The starting design is a 122-residue nanobody modelled against a group 1 truncated hemoglobin from Bailinhaonella thermotolerans.

Starting design: QVQLQESGGGLVQAGGSLRLSCAASGNLDNIVKMGWYRQAPGKERELVAGILGGGGTIYADSVKGRFTISRDNAKNTVYLQMNSLKPEDTAVYYCAVHLVRRSGGVRLESYWGQGTQVTVSS

Target: MDLSVYERLGGSYTLARVIPHFYVRLLTDSALAGRLRGVDVGRLACRQLEFLGALMGGPPMGRDVDLAGAHRRLGITDGDFDRAVAHLAESLRAHGATAEEAEVVVECVGLFRDQIVSAPVDTA

The two are predicted to dock like this:
Amino acid sequence: MDLSVYERLGGSYTLARVIPHFYVRLLTDSALAGRLRGVDVGRLACRQLEFLGALMGGPPMGRDVDLAGAHRRLGITDGDFDRAVAHLAESLRAHGATAEEAEVVVECVGLFRDQIVSAPVDTA
Amino acid sequence: QVQLQESGGGLVQAGGSLRLSCAASGNLDNIVKMGWYRQAPGKERELVAGILGGGGTIYADSVKGRFTISRDNAKNTVYLQMNSLKPEDTAVYYCAVHLVRRSGGVRLESYWGQGTQVTVSS
């Protein structure tokens, strides 16, 4: 049996290192840092660890996924999304993912683009 | 190869219910997400509901609380129970499955059904 990307990379231990590195990259990217102003990064990181783990073939989430609710007021554009997933790919590669594995994870996250991207100023 | 067959669409009065089915066949190893998208005339296709390979569910905000997605693993079939239907739910509904293939290199593959019309009259 082929190992899942999750198993091959070392499971939750590795993701617990990937996610903080990913957020450091986002917060230091001047094009994205403003979107994260006032965000509780620690709380989001825990939820993202569960979500990414499930996408990579790890344990199922214990709850429904509310990506739209989690991102609704951040004003994420398509360009912001593309830039963010590039940082995710770099963080995965920095922690042992092959280029192919990082690309597949980014593509899997891409299946949820319309739940994450919102119109800027989409308030009634 | 994966084949998807949708059924269960039709015309229903507002407030009514419909149940969509999508039977999948072929090599279904390593599903990332399986579920339903919809496209109304002049609009982009949007995710309605999905089941992750591990069993977690996701819903569009506009259908949360009204629609329920479920899966029968023995038949490789996913269902969308649509309750409290509104005219704005009128669209063609498409079943989709997204899988990771690991033989011959790792890649994401996506397969789509032909679509089934749902029309909700006021």

Numbering is sequential along each chain, not by an antibody scheme. The binder's V32 and K33 (CDR1), L52 and I58 (CDR2), and H98 and L108 (CDR3) surround a hydrophobic, helical patch formed by target C108, L111 and F112. Binder T57 hydrogen-bonds to the target loop at D64 and V65, while framework residues D61 and K64 form salt bridges with target R72 and D66, respectively. All structures and binding outcomes here are computed, not measured.

## Round 1

Are L52→W, T57→H and R102→M together predicted to favour or disfavour binding?

Result: They strongly disfavour predicted binding. Beforehand, L52 rests on target F112, T57 bonds to the target loop, and R102 in CDR3 meets target D2. The variant cannot be placed reliably, so crowding by the new rings is only a possibility.

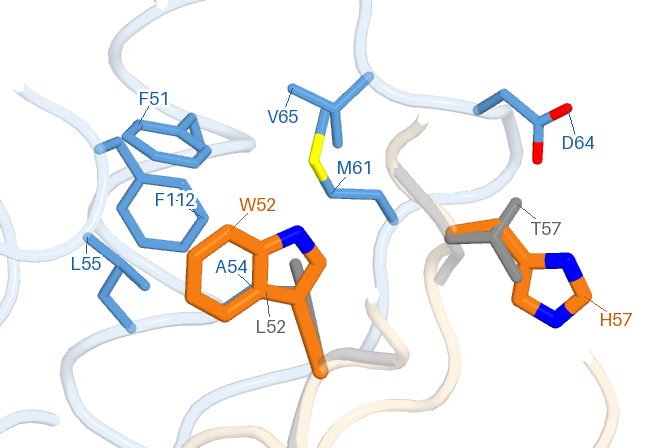
L52→W and T57→H overlaid on the earlier pose near target D64, V65 and F112, with old side chains gray, new ones orange and target residues blue. Dashes in these pictures mark polar contacts in a single prediction; the text counts only contacts that most of the models share.

## Round 2

Do V32→M, H98→F and R102→D hurt or help modelled binding?

Result: They hurt it badly in the model. V32 and H98 originally share target L111, and no dependable pose emerges for their replacements. Extra bulk there, or an acid near target D2, could be responsible.

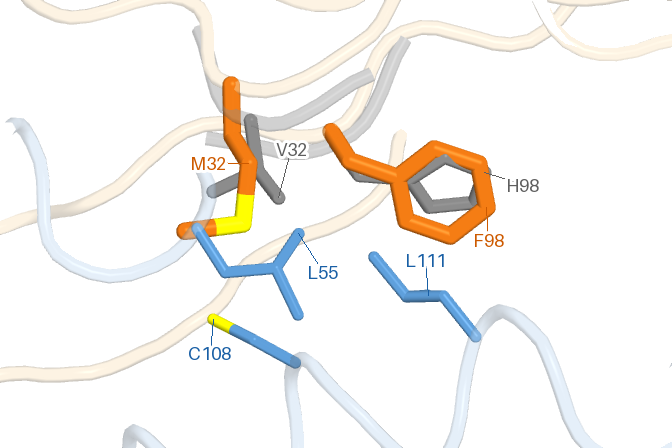
V32→M and H98→F overlaid on the earlier pose beside target L55, C108 and L111.

## Round 3

Could L108→S give the binder a tighter predicted hold?

Result: No, a looser hold is predicted. Leucine lies against target E107 and L111. Serine hydrogen-bonds to E107 but gives up L111, and binder V106 loses touch with target E100. The new bond apparently cannot repay the lost packing.

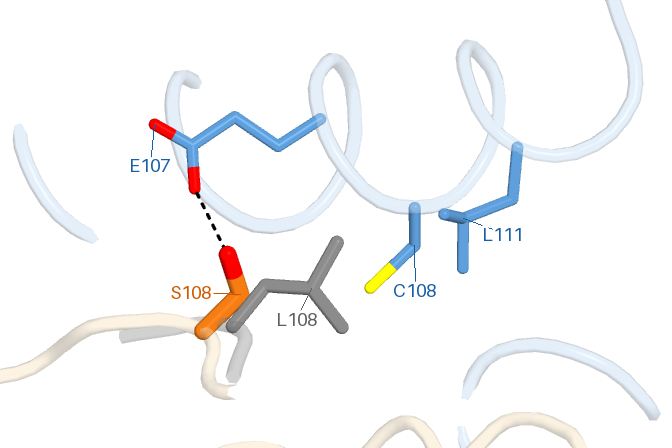
L108→S beside target E107, C108 and L111.

## Round 4

How should V106→L rank against the running best in computed binding?

Result: Above it, and this variant becomes the running best. The CDR3 leucine keeps valine's contacts with target E100 and V104, reaches E101, and adds a backbone hydrogen bond to E100. Its extra carbon probably lets it cover more of this helix.

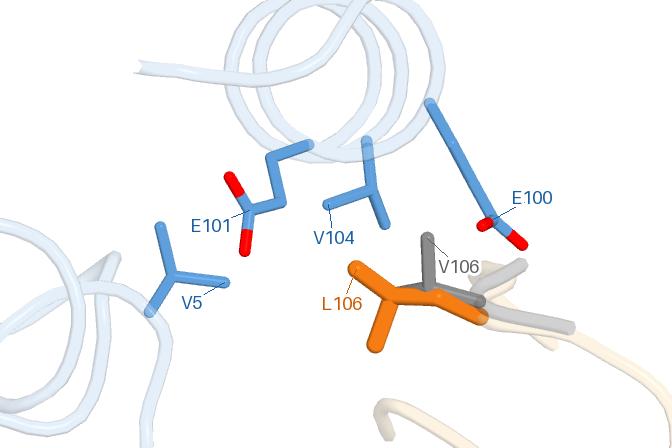
V106→L among target V5, E100, E101 and V104.

## Round 5

What happens to predicted binding with G56→S?

Result: Predicted binding stays put, and glycine is kept. G56 in CDR2 only grazes target R63, whereas serine bonds to the backbone of target M61. Such a bond may do little more than replace one to water.

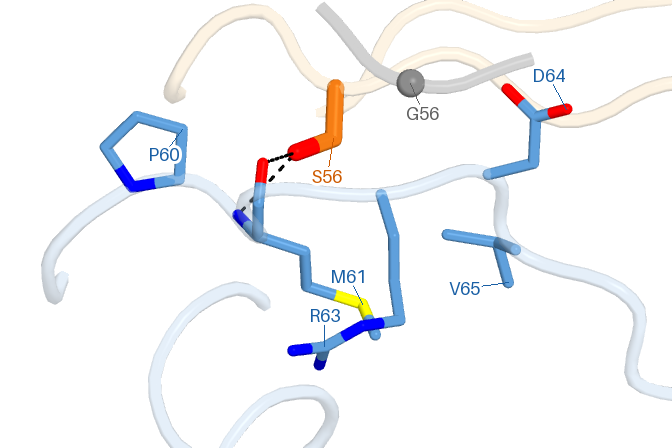
G56→S near target P60, M61 and R63.

## Round 6

True or false: would G54→V, V100→Y and L106→K cost the binder some predicted binding?

Result: True, a large loss is predicted. In the running best, G54 skims target P60, while V100 and L106 both lean on target V104. Bulkier or charged residues may disturb that fit, but the variant's pose is too uncertain to tell.

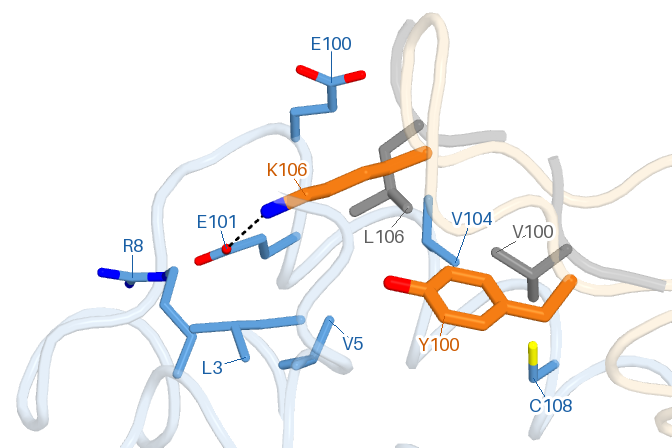
L106→K and V100→Y near target V5, E100, E101 and V104.

## Round 7

Does L108→F favour or disfavour binding in the model?

Result: It sharply disfavours modelled binding. Leucine now fits against target E107, C108 and L111; with phenylalanine, no convincing pose is found. Since serine also falls short, the site seems to need both hydrophobicity and a particular shape.

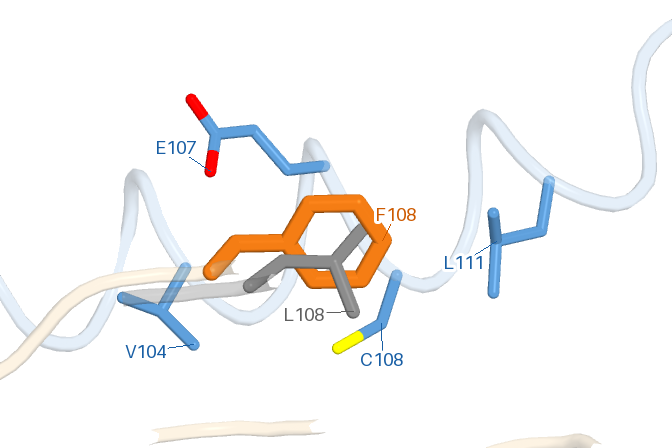
L108→F beside target V104, E107, C108 and L111.

## Round 8

Are I58→Y, H98→L and R102→L expected to hurt or help binding?

Result: They are expected to hurt greatly. Beforehand, I58 nestles among target L67, F112 and Q115, H98 meets target L111, and R102 bonds to the backbone of target L3. Without a trustworthy new pose, contacts cannot explain the loss.

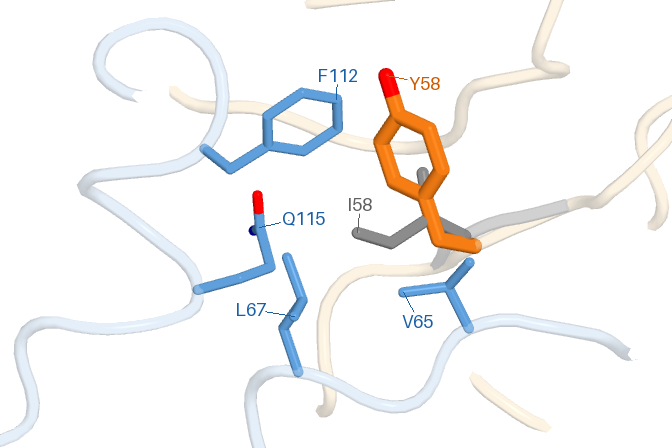
I58→Y overlaid on the earlier pose among target V65, L67, F112 and Q115.

## Round 9

Could G56→N, I58→T and V100→Y tighten the modelled hold?

Result: No, the modelled hold loosens. N56 gains bonds to the backbone of target M61 and R63. However, T58 trades packing against target L67 and F112 for a hydrogen bond to Q115, and Y100 merely brushes target V104, where valine sits snugly. Lost nonpolar contact plausibly outweighs the polar gains.

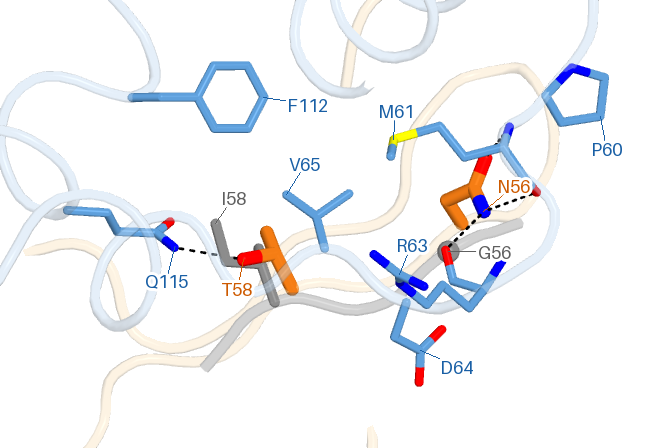
I58→T and G56→N near target M61, R63, F112 and Q115.

## Round 10

Where should a variant with K33→L, I58→V and R102→Y rank in predicted binding?

Result: Below the running best. L33 touches target L111 and F112 but lacks lysine's bond to the L111 backbone. V58 meets target V65 instead of L67, F112 and Q115. Y102 spreads along target D2, L3 and S4, bonding to the backbone of V5 rather than L3. The three effects cannot be separated here.

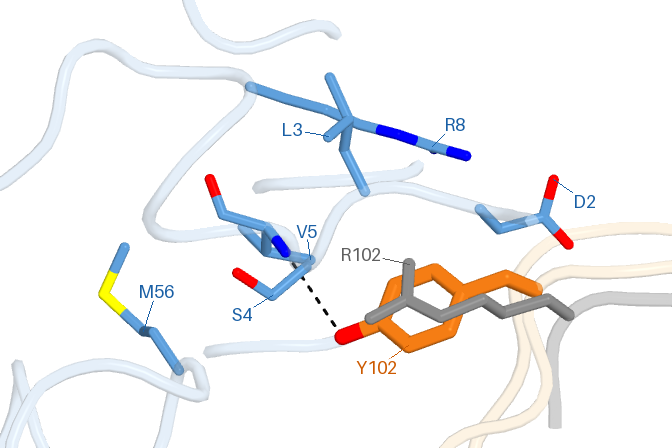
R102→Y beside target D2, L3, S4 and V5.

## Round 11

If K33→L, G56→P and L108→I are introduced, what happens to computed binding?

Result: Computed binding decreases. P56 gains contact with target M61, and binder L47 a backbone bond to target D114, though binder K64 nears the like-charged target R72. Both L33 and I108 let go of target L111, which may be the main cost.

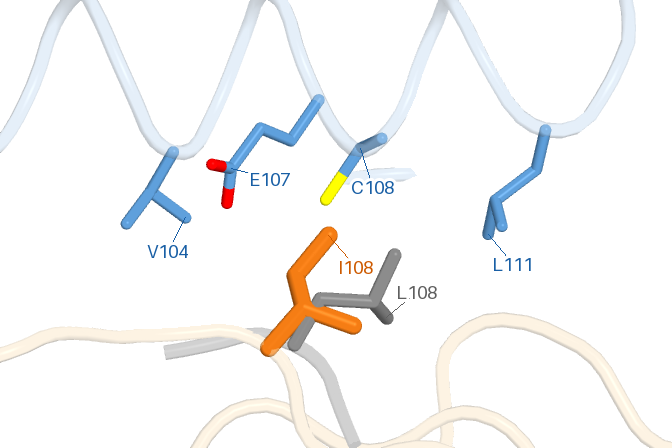
L108→I near target E107, C108 and L111.

## Round 12

True or false: would V32→F, I58→A and R102→S weaken predicted binding?

Result: True, the predicted loss is severe. Phenylalanine may crowd valine's place against target C108 and L111, while alanine and serine may fall short of target F112 and D2, respectively. This is conjecture, as the variant's placement is unresolved.

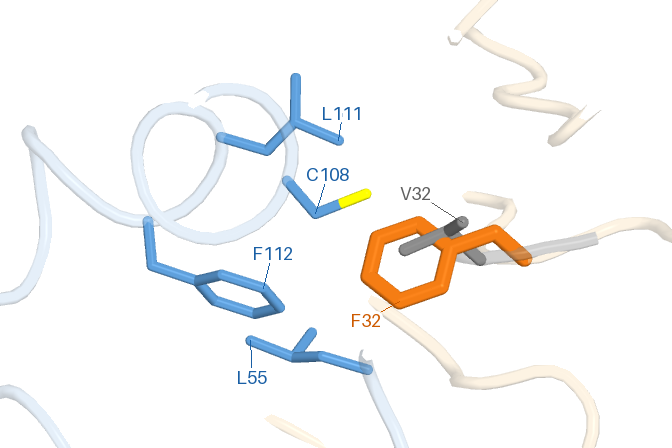
V32→F beside target L55, C108, L111 and F112.

## Round 13

Are G56→A, V100→I and R102→Y predicted to favour or disfavour binding?

Result: They favour predicted binding, and all three join L106 in the running best. A56 only skirts the target loop. I100 shifts from target V104 to V5 and C108. Y102 lies across target D2, S4, V5 and R8, exchanging arginine's bond to the L3 backbone for one to that of V5. Binder L106 also reaches target V5. This convergence may explain the gain, though no substitution is isolated and Y102 also appears in round 10's setback.

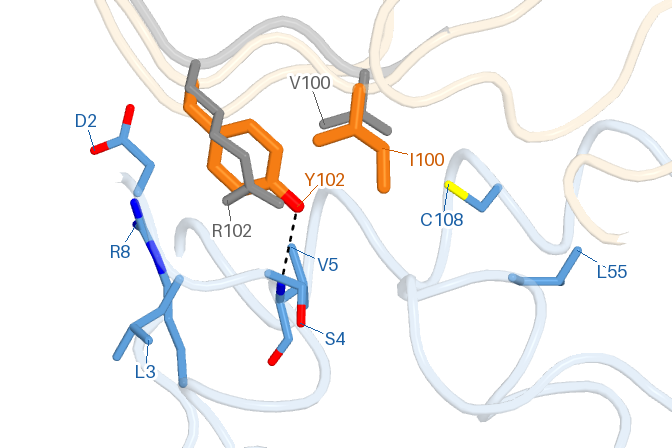
R102→Y and V100→I among target D2, S4, V5, R8 and C108.

## Round 14

Does H98→K hurt or help computed binding?

Result: It hurts computed binding markedly. Histidine rests against target L111, and the lysine variant has no reliable pose. A flexible, charged chain is probably a poor replacement for a compact ring on this nonpolar surface.

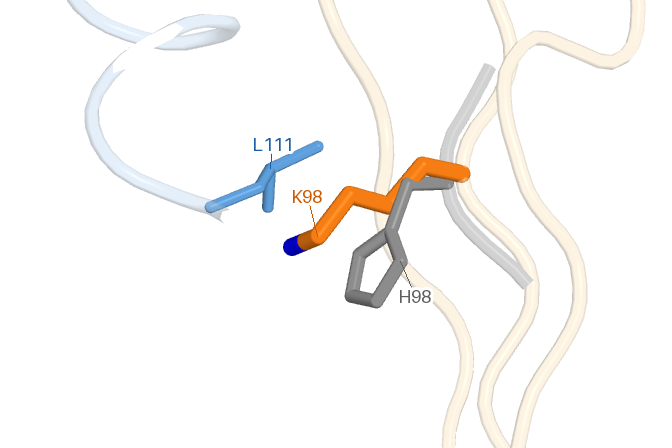
H98→K overlaid on the earlier pose beside target L111.

## Round 15

Could L52→T, A56→E and H98→G give a tighter predicted hold?

Result: No, a much looser one is predicted. T52 still meets target F112, E56 bonds to the backbone of target M61, and binder K33 adds contact with target L111. Yet G98 scarcely reaches L111, and binder I58 loses target L67. Thinner hydrophobic coverage is a likely cause.

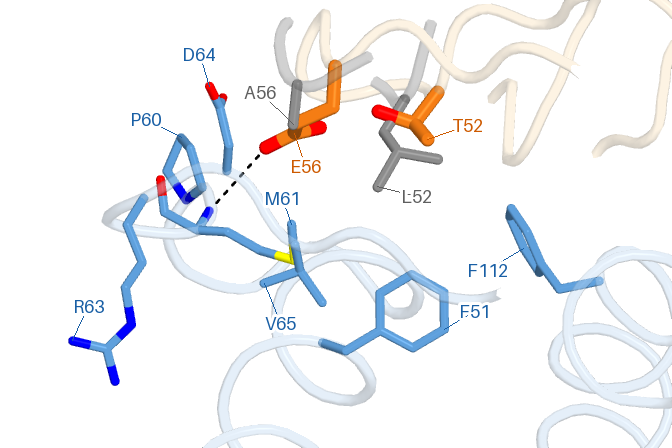
A56→E and L52→T near target F51, M61 and F112.

## The design and its lessons

The overall best comes from round 13 and carries G56→A, V100→I, R102→Y and V106→L. Its predicted binding is far better than the starting design's, with moderate confidence in the modelled interface.

Final design: QVQLQESGGGLVQAGGSLRLSCAASGNLDNIVKMGWYRQAPGKERELVAGILGGGATIYADSVKGRFTISRDNAKNTVYLQMNSLKPEDTAVYYCAVHLIRYSGGLRLESYWGQGTQVTVSS

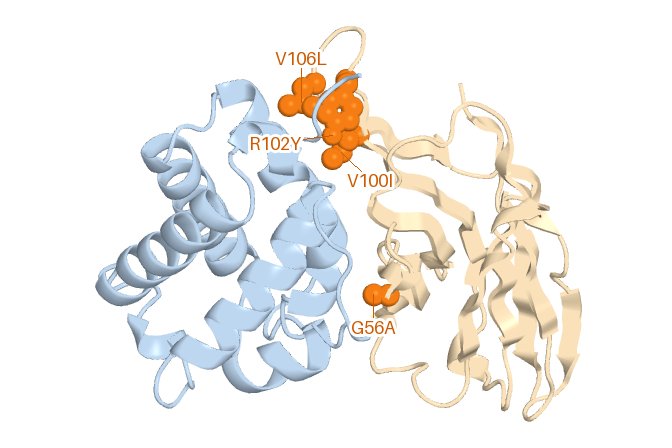
The final complex, with the target pale blue, the binder pale orange and side chains that differ from the start as orange spheres.

The predictions favour a binder that keeps target C108, L111 and F112 closely covered. Single substitutions support leucine at binder position 108 over serine or phenylalanine, and histidine at 98 over lysine. Combined substitutions suggest, less firmly, keeping the binder's aliphatic V32, L52 and I58, along with the hydrogen-bonding K33 and T57. The framework salt bridges persist but are untested.

The room for predicted gain appears to lie where CDR3 meets target V5 and the helix from E100 to C108. Leucine at binder position 106 helps by itself, and isoleucine at 100 and tyrosine at 102 are favoured together with a small alanine at 56 in CDR2. The predictions argue against adding large rings at the central patch, trimming the side chains that cover it, or trading its nonpolar contacts for hydrogen bonds.